Changes to a nanobody against a Sphingobacterium helix-turn-helix protein

The starting design was a nanobody set against a largely helical face of a helix-turn-helix domain-containing protein from Sphingobacterium.

Target: MRRTLMAICRYLIRIIRLLHELKFQITHQETENRRVLCALRDEYADLKQQLSSQVEQETIYRDAEYAMEFIGISESTLARHQRKGQLAVAKIDRGKRYFRQQDLERFKREYWNLPD

Starting nanobody: QVQLVESGGGLAKPGGSLRLSCVATGTLVGVSNAGWYRQAPGKDRELVAEIDDDGDIIYADSVKGRFTISRDDAKNAVYLQMSDLKSEDTAVYYCNIIENRKRGGGNRIRAYWGQGTRVTVSS

Predicted starting complex, target first:
Amino acid sequence: MRRTLMAICRYLIRIIRLLHELKFQITHQETENRRVLCALRDEYADLKQQLSSQVEQETIYRDAEYAMEFIGISESTLARHQRKGQLAVAKIDRGKRYFRQQDLERFKREYWNLPD
Amino acid sequence: QVQLVESGGGLAKPGGSLRLSCVATGTLVGVSNAGWYRQAPGKDRELVAEIDDDGDIIYADSVKGRFTISRDDAKNAVYLQMSDLKSEDTAVYYCNIIENRKRGGGNRIRAYWGQGTRVTVSS
Repeated sequence: MRRTLMAICRYLIRIIRLLHELKFQITHQETENRRVLCALRDEYADLKQQLSSQVEQETIYRDAEYAMEFIGISESTLARHQRKGQLAVAKIDRGKRYFRQQDLERFKREYWNLPD
Repeated sequence: QVQLVESGGGLAKPGGSLRLSCVATGTLVGVSNAGWYRQAPGKDRELVAEIDDDGDIIYADSVKGRFTISRDDAKNAVYLQMSDLKSEDTAVYYCNIIENRKRGGGNRIRAYWGQGTRVTVSS
């Protein structure tokens, strides 16, 4: 009778050993990946917080004359889009309208269909 | 996808007339503003005329009384009737149509611009 059954058994034992080694390496790699992902998550959260604080400290206000020149539109056109709620006045100081620089930049891109 | 197609440009003599047409291909929702700009060689683009959804019209001072803007919402079209043409009117004319976009409580816009139609006024 057959040496075939003995060979099959040795082959199966070798496969089981290889599967155990592979499982160990996969588990180690998953632990490494999880550690890297957590570090990236923490660094992203930190950067996001720094950016938010910087944006609050660096809000820039521009008057209507600047807004017209920056966007490239007339006063009548500016007033129209303001009335329609498409460009918000950020504050009024001594009777003058002021706009946030970031709102002017967004409106300009949308109005002229510019890439982001 | 919406595209704007301008037509009606060409060569005219001083004192002549042209009628520009701009028709949107595709579906537009809530057109809040439409108009014409022009750009002469070596000059910045300037407003010629615009009309909003309430029928309020703005003309550049240089074209008041000579040009008439109108819109046809059923055809998604805007027109510019140009009369008493002058050499200073020579330019590429661009139409635009602005959709109002309301998203998350804010009023944003989506602008569409044509590729332009050339108008030349010369004797």

Numbering runs sequentially along each chain, without an antibody scheme. Acidic residues in the binder's CDR2 formed salt bridges with the target's Arg80, Arg83 and Lys84. CDR3 lay across target Gln86, Phe107, Glu110 and Tyr111, while framework side chains met target Tyr111 and Trp112. All structures, and every verdict on binding, came from computation rather than measurement. Each trial changed the binder and was compared with the parent sequence, the best design up to that point.

Trial 1 combined E50H and I57V in CDR2 with I98V and N107D in CDR3. Glu50 had bonded to target Thr77 and Arg80, Ile57 had grazed Arg80, and Ile98 and Asn107 had rested on target Tyr111 and Gly85, respectively. The set was expected to hurt. No reliable pose emerged; losing an acid beside the arginine was one possible cause.

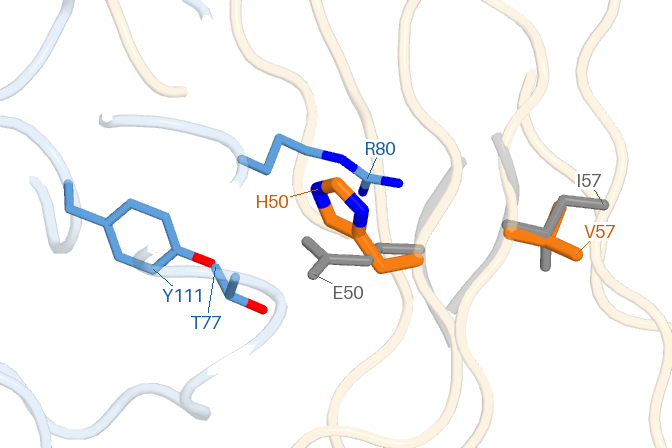
E50H and I57V overlaid on the parent's pose near target Thr77, Arg80 and Tyr111, with old side chains gray, new ones orange and target residues blue. In every panel, a dashed line is a polar contact in that particular model; the text follows the consensus of the predictions, so the two can differ.

Trial 2 made I98L alone, at the residue packed against target Tyr111. This too was expected to hurt, and the binder could not be placed with confidence. Leucine is just as hydrophobic, so isoleucine's branching near the backbone probably mattered.

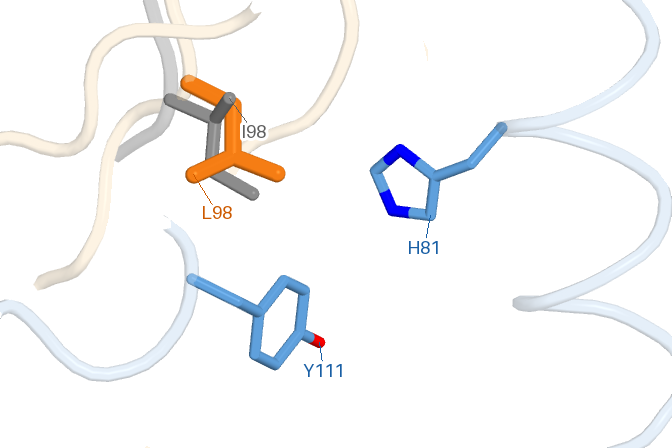
I98L beside target His81 and Tyr111.

Trial 3 tested N33D in CDR1, where asparagine had only brushed target Arg80 and His81. The change was expected to help greatly and entered the parent sequence. Asp33 formed a salt bridge with Arg80, although binder Asp54 lost its bridge to target Lys84. Adding negative charge beside a basic patch, with almost no change in shape, likely explained the gain.

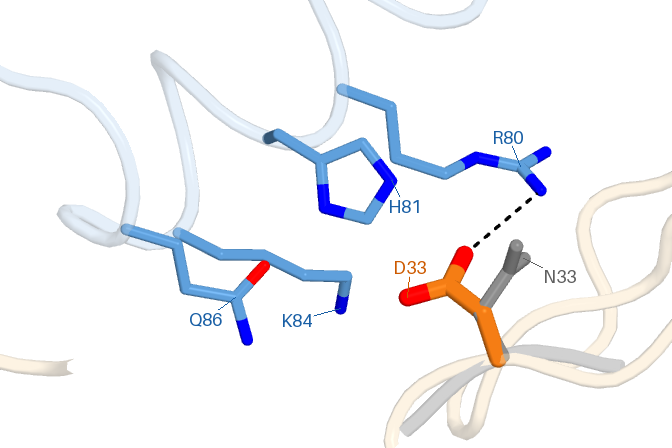
N33D among target Arg80, His81, Lys84 and Gln86.

Trial 4 paired D52G in CDR2 with A111G in CDR3. Asp52 had formed salt bridges with target Arg80 and Lys84, and Ala111 had packed on target Tyr111. The pair was expected to help, and both were kept. Gly52 scarcely reached Arg80, but Gly111 made a backbone-to-backbone hydrogen bond with target Glu110. Binder Asp33 and Glu50 gained hydrogen bonds to target His81 and Tyr111, respectively, while binder Tyr37 left Tyr111. Smaller residues may have let the binder settle differently, though neither change was tested alone.

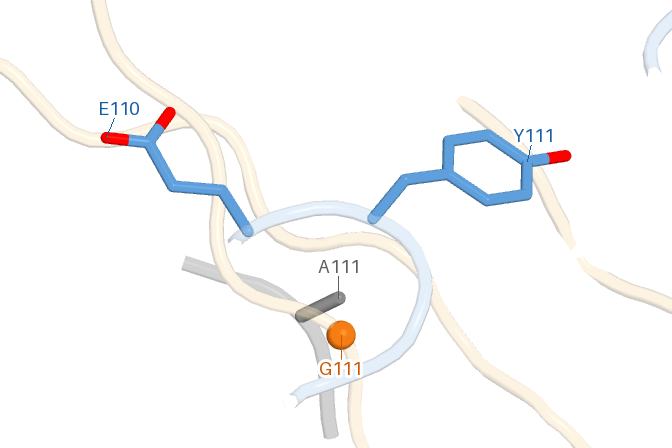
A111G beside target Glu110 and Tyr111.

Trial 5 brought together L28I and G30S in CDR1, I58Q in CDR2 and N96Q in CDR3. Only Ile58 had kept any contact, lightly touching target Ser74, Ser76 and Thr77. Expected to help, all four joined the parent sequence. Gln96 hydrogen-bonded to the backbone of target Tyr111 and packed on Trp112, and binder Ser32 and Asn100 gained hydrogen bonds to target Lys84. Positions 28, 30 and 58 still touched little or nothing. Glutamine's longer reach at 96 was a plausible but unisolated cause.

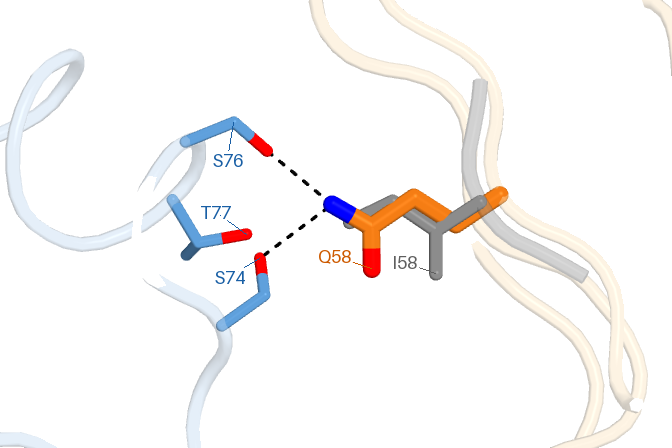
I58Q near target Ser74, Ser76 and Thr77.

Trial 6 combined I98L with G111L, altering the packing on target Tyr111 and the residue whose backbone bonded to target Glu110. Together they were expected to hurt badly, and no dependable pose was found. Leucine at 111 may have crowded the backbone contact, but I98L had already been unfavorable alone.

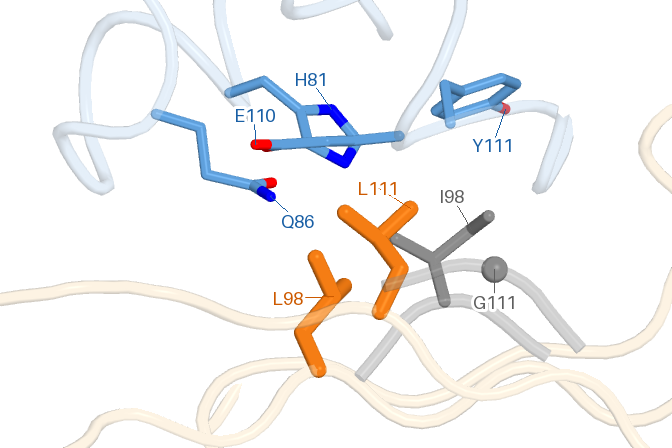
G111L and I98L near target His81, Gln86, Glu110 and Tyr111.

Trial 7 introduced D54W and N107L. Asp54 by then bridged target Arg80 and Arg83, while Asn107 hydrogen-bonded to the backbone of target Lys84 and lay against Gln86. The pair was expected to hurt considerably. Trp54 packed on Arg83, and Leu107 on target Gly85 and Gln86. Hydrophobic contact apparently could not repay the lost polar bonds.

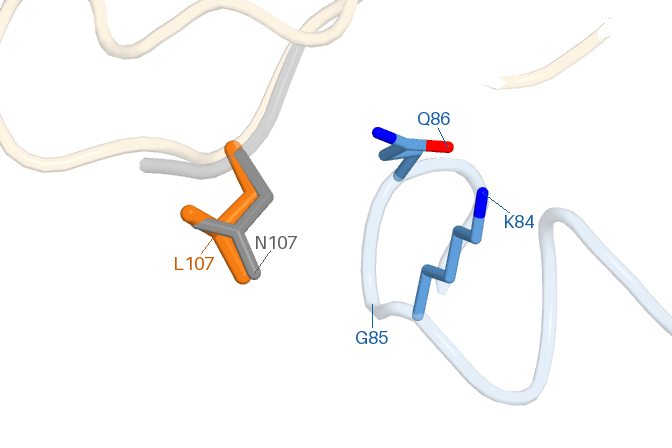
N107L beside target Lys84, Gly85 and Gln86.

Trial 8 made D54Q, N107T, I109K and G111N. Besides the polar contacts of positions 54, 107 and 111, this involved Ile109, which sat among target Gln86, Phe107, Glu110 and Tyr111. The combination was expected to hurt severely and gave no trustworthy pose. Placing lysine's charge against aromatic rings may have been costly, as may neutralizing Asp54.

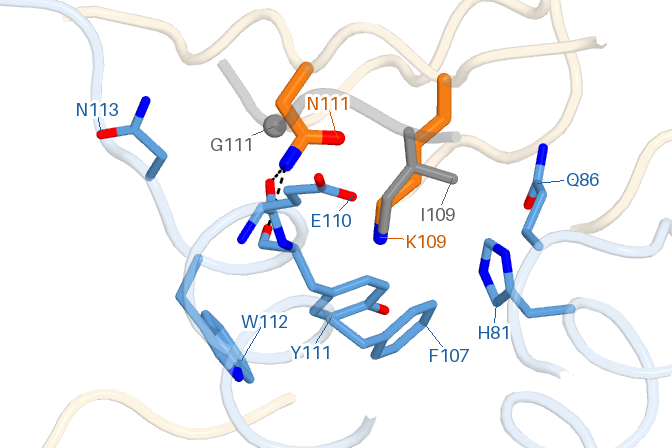
I109K and G111N near target Gln86, Phe107, Glu110 and Tyr111.

Trial 9 paired D56E with I109F. Asp56 had bonded to target Ser76 and Arg80, and Ile109 had occupied the site by target Phe107 and Tyr111. These changes were expected to hurt heavily, leaving the pose uncertain. Each preserved the general chemistry but added size, suggesting that at least one site had little spare room.

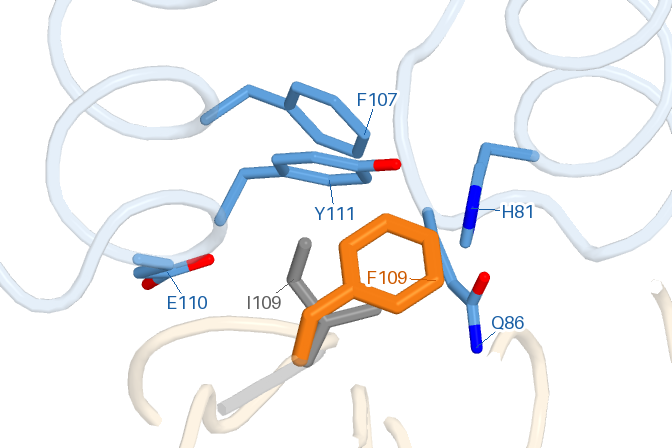
I109F overlaid on the parent's pose near target Gln86, Phe107, Glu110 and Tyr111.

Trial 10 tried D33N and D54S. Asp33 had engaged target Arg80 and His81, and Asp54 target Arg80 and Arg83. Removing both acids was expected to hurt a great deal. The complex could not be modelled confidently, but the outcome agreed with trial 3 in suggesting that this patch favored negative charge.

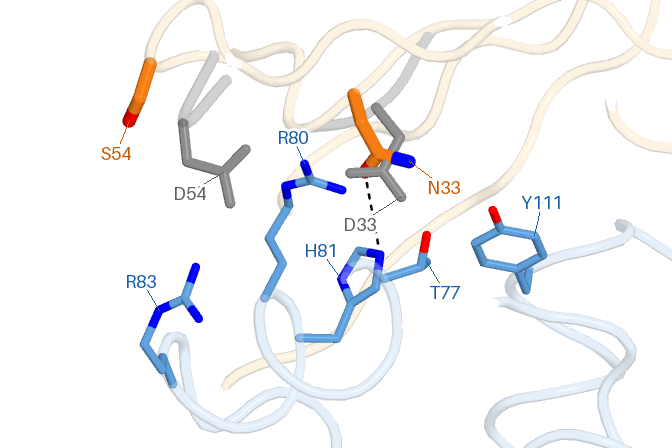
D33N and D54S near target Arg80, His81 and Arg83.

In trial 11, I98E and N100L replaced the isoleucine on target Tyr111 and the CDR3 asparagine that hydrogen-bonded to target Lys84 and Gln86. This pairing was expected to hurt substantially. Glu98 still packed on Tyr111 and bonded to target His81, but binder Asp33 lost that histidine, and Leu100 only skimmed Gln86. The new acid may have competed with Asp33, while leucine could not supply asparagine's bonds.

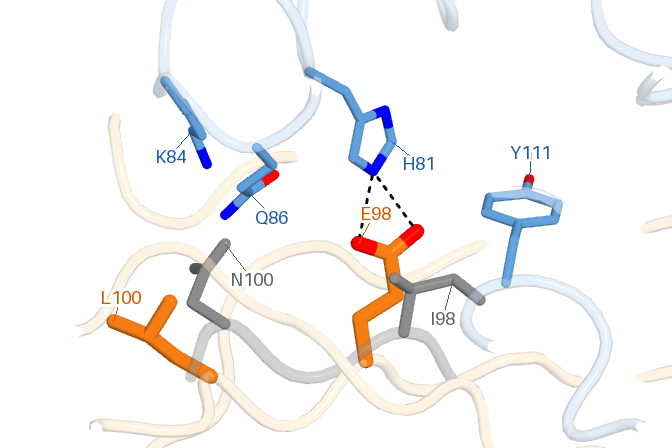
I98E and N100L near target His81, Lys84, Gln86 and Tyr111.

Trial 12 made S32T in CDR1 and R110L in CDR3. Ser32 had hydrogen-bonded to target Lys84, and Arg110 had barely met target Glu110. The two were expected to hurt. Thr32 merely packed on Lys84, binder Asn100 also lost its bond there, and Leu110 remained peripheral. Weaker polar contact with the lysine was a possible reason.

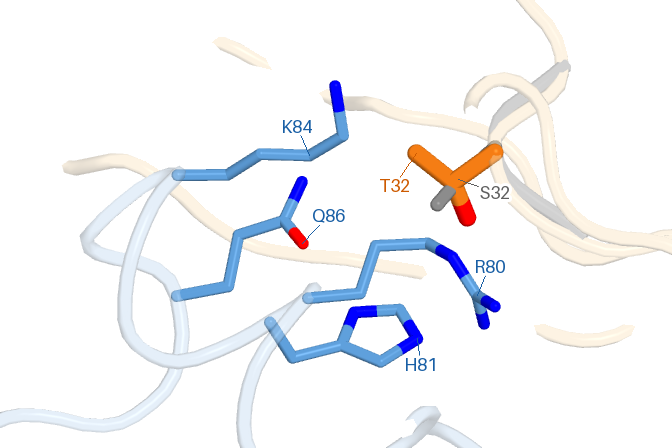
S32T near target Arg80, His81, Lys84 and Gln86.

Trial 13 tested I109L alone, at the residue nestled among target Gln86, Phe107, Glu110 and Tyr111. The swap was expected to hurt. Leu109 kept those neighbors and also reached target His81, on which binder Asp33 no longer packed. The site seemed sensitive to shape, with leucine perhaps disturbing the arrangement around the histidine.

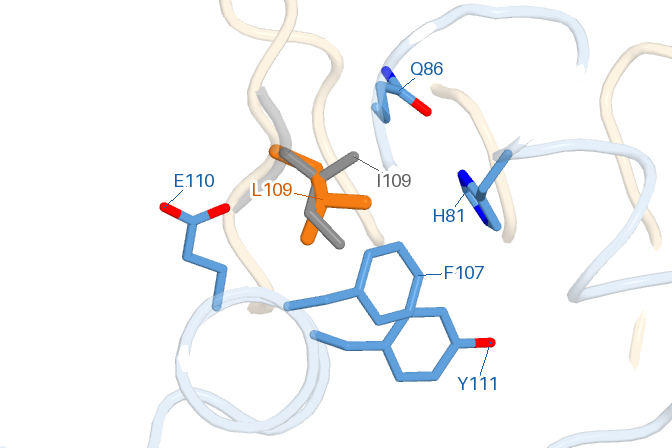
I109L among target His81, Gln86, Phe107, Glu110 and Tyr111.

Trial 14 joined S32V to I98K, changing the serine bonded to target Lys84 and the isoleucine against target Tyr111. They were expected to hurt markedly. Val32 packed on target Arg80, His81 and Lys84 without the hydrogen bond, Lys98 stayed on Tyr111, and binder Glu50 lost its bond to target Thr77. A missing hydroxyl and extra positive charge near a basic surface could both have contributed.

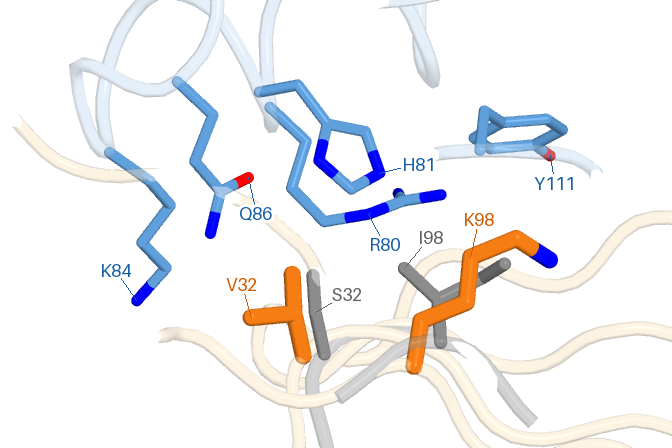
S32V and I98K near target Arg80, His81, Lys84 and Tyr111.

Trial 15 combined E50D with G52D. Glu50 had hydrogen-bonded to target Thr77 and Tyr111, while Gly52 had hardly touched Arg80. The pair was expected to hurt. Both aspartates formed salt bridges with target Arg80, and Asp52 also with Lys84, but the hydrogen bonds from position 50 disappeared, as did binder Asp33's hold on target His81. Several starting contacts returned, suggesting a shift toward the earlier, less favored seating.

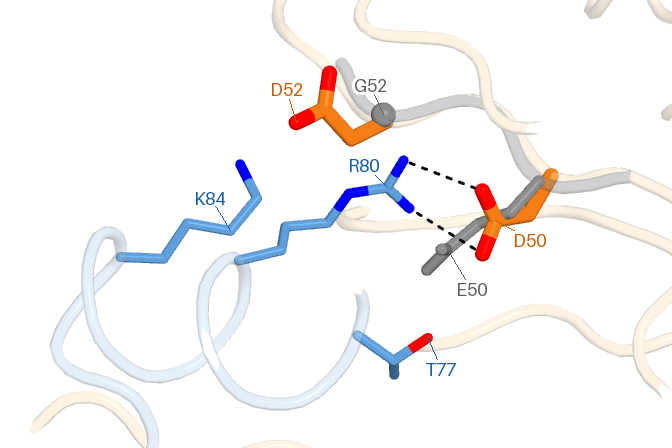
E50D and G52D near target Thr77, Arg80 and Lys84, with the parent overlaid on the new pose.

Trial 16 made D33Q and I109W, replacing the acid at target Arg80 and His81 and the isoleucine by target Phe107 and Tyr111. This variant was expected to hurt sharply, and its placement was unreliable. Lost charge, tryptophan's bulk or both could have been responsible.

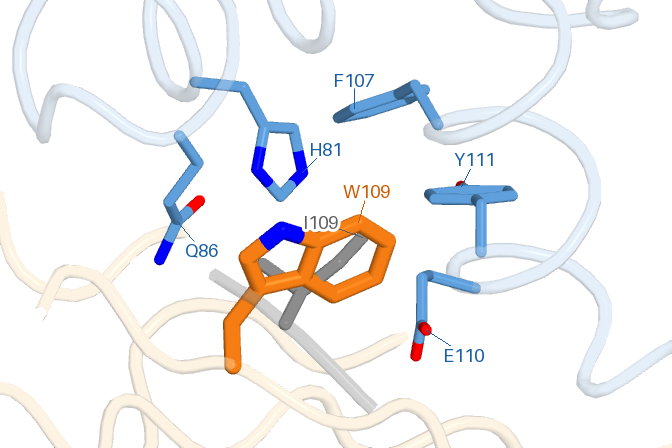
I109W near target His81, Gln86, Phe107, Glu110 and Tyr111.

Trial 17 tested R110Y, where the binder's arginine had made only glancing contact with target Glu110. It was expected to make no real difference and was not adopted. Tyr110 packed on target Asn113, and the backbone of binder Gly111 bonded to that residue, while binder Asn100 lost its bond to target Lys84. These shifts may have offset one another.

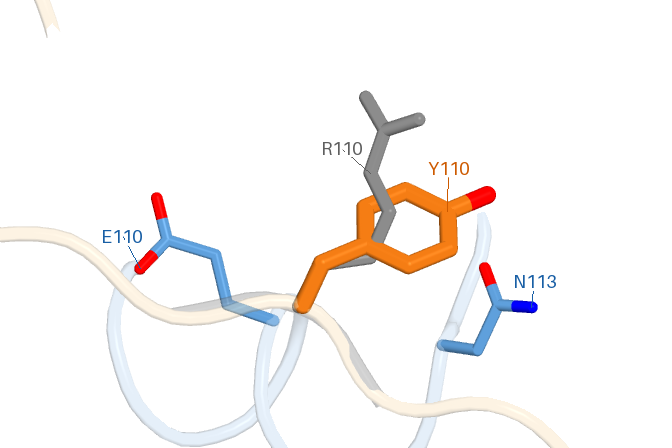
R110Y beside target Glu110 and Asn113.

The best design came from trial 5 and carried L28I, G30S, N33D, D52G, I58Q, N96Q and A111G. Its interface was modelled with confidence, and it was predicted to bind far better than the starting nanobody.

Final nanobody: QVQLVESGGGLAKPGGSLRLSCVATGTIVSVSDAGWYRQAPGKDRELVAEIGDDGDIQYADSVKGRFTISRDDAKNAVYLQMSDLKSEDTAVYYCQIIENRKRGGGNRIRGYWGQGTRVTVSS

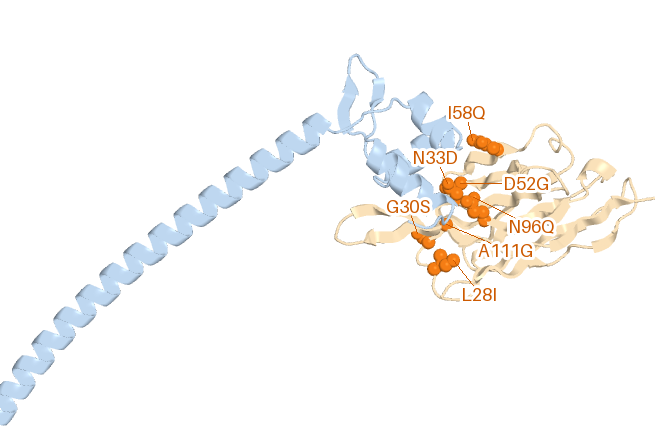
The whole final complex, with the target pale blue, the binder pale orange and side chains that differ from the start as orange spheres.

The predictions favored well-placed acids against the target's Arg80, His81, Arg83 and Lys84. Binder Asp33 had the clearest support, alongside Glu50, Asp53, Asp54 and Asp56, although extra salt bridges from shortening Glu50 and restoring Asp52 brought no benefit. Around target Lys84 and Gln86, the preferred design used small hydrogen-bonding side chains at binder positions 32, 100 and 107, and every variant with a hydrophobic replacement there fared worse.

Against target Phe107 and Tyr111, the predictions favored isoleucine at binder position 109, with another at 98 on the tyrosine; even leucine was expected to hurt at either. Binder Gly52, Gln96 and Gly111 arrived in favorable combinations, the latter two meeting the target's stretch from Glu110 to Trp112, and binder position 110 tolerated tyrosine. On evidence largely from combined changes, the things to avoid were neutralizing Asp33 or Asp54, enlarging Gly111, and putting charge or aromatic bulk in place of those isoleucines.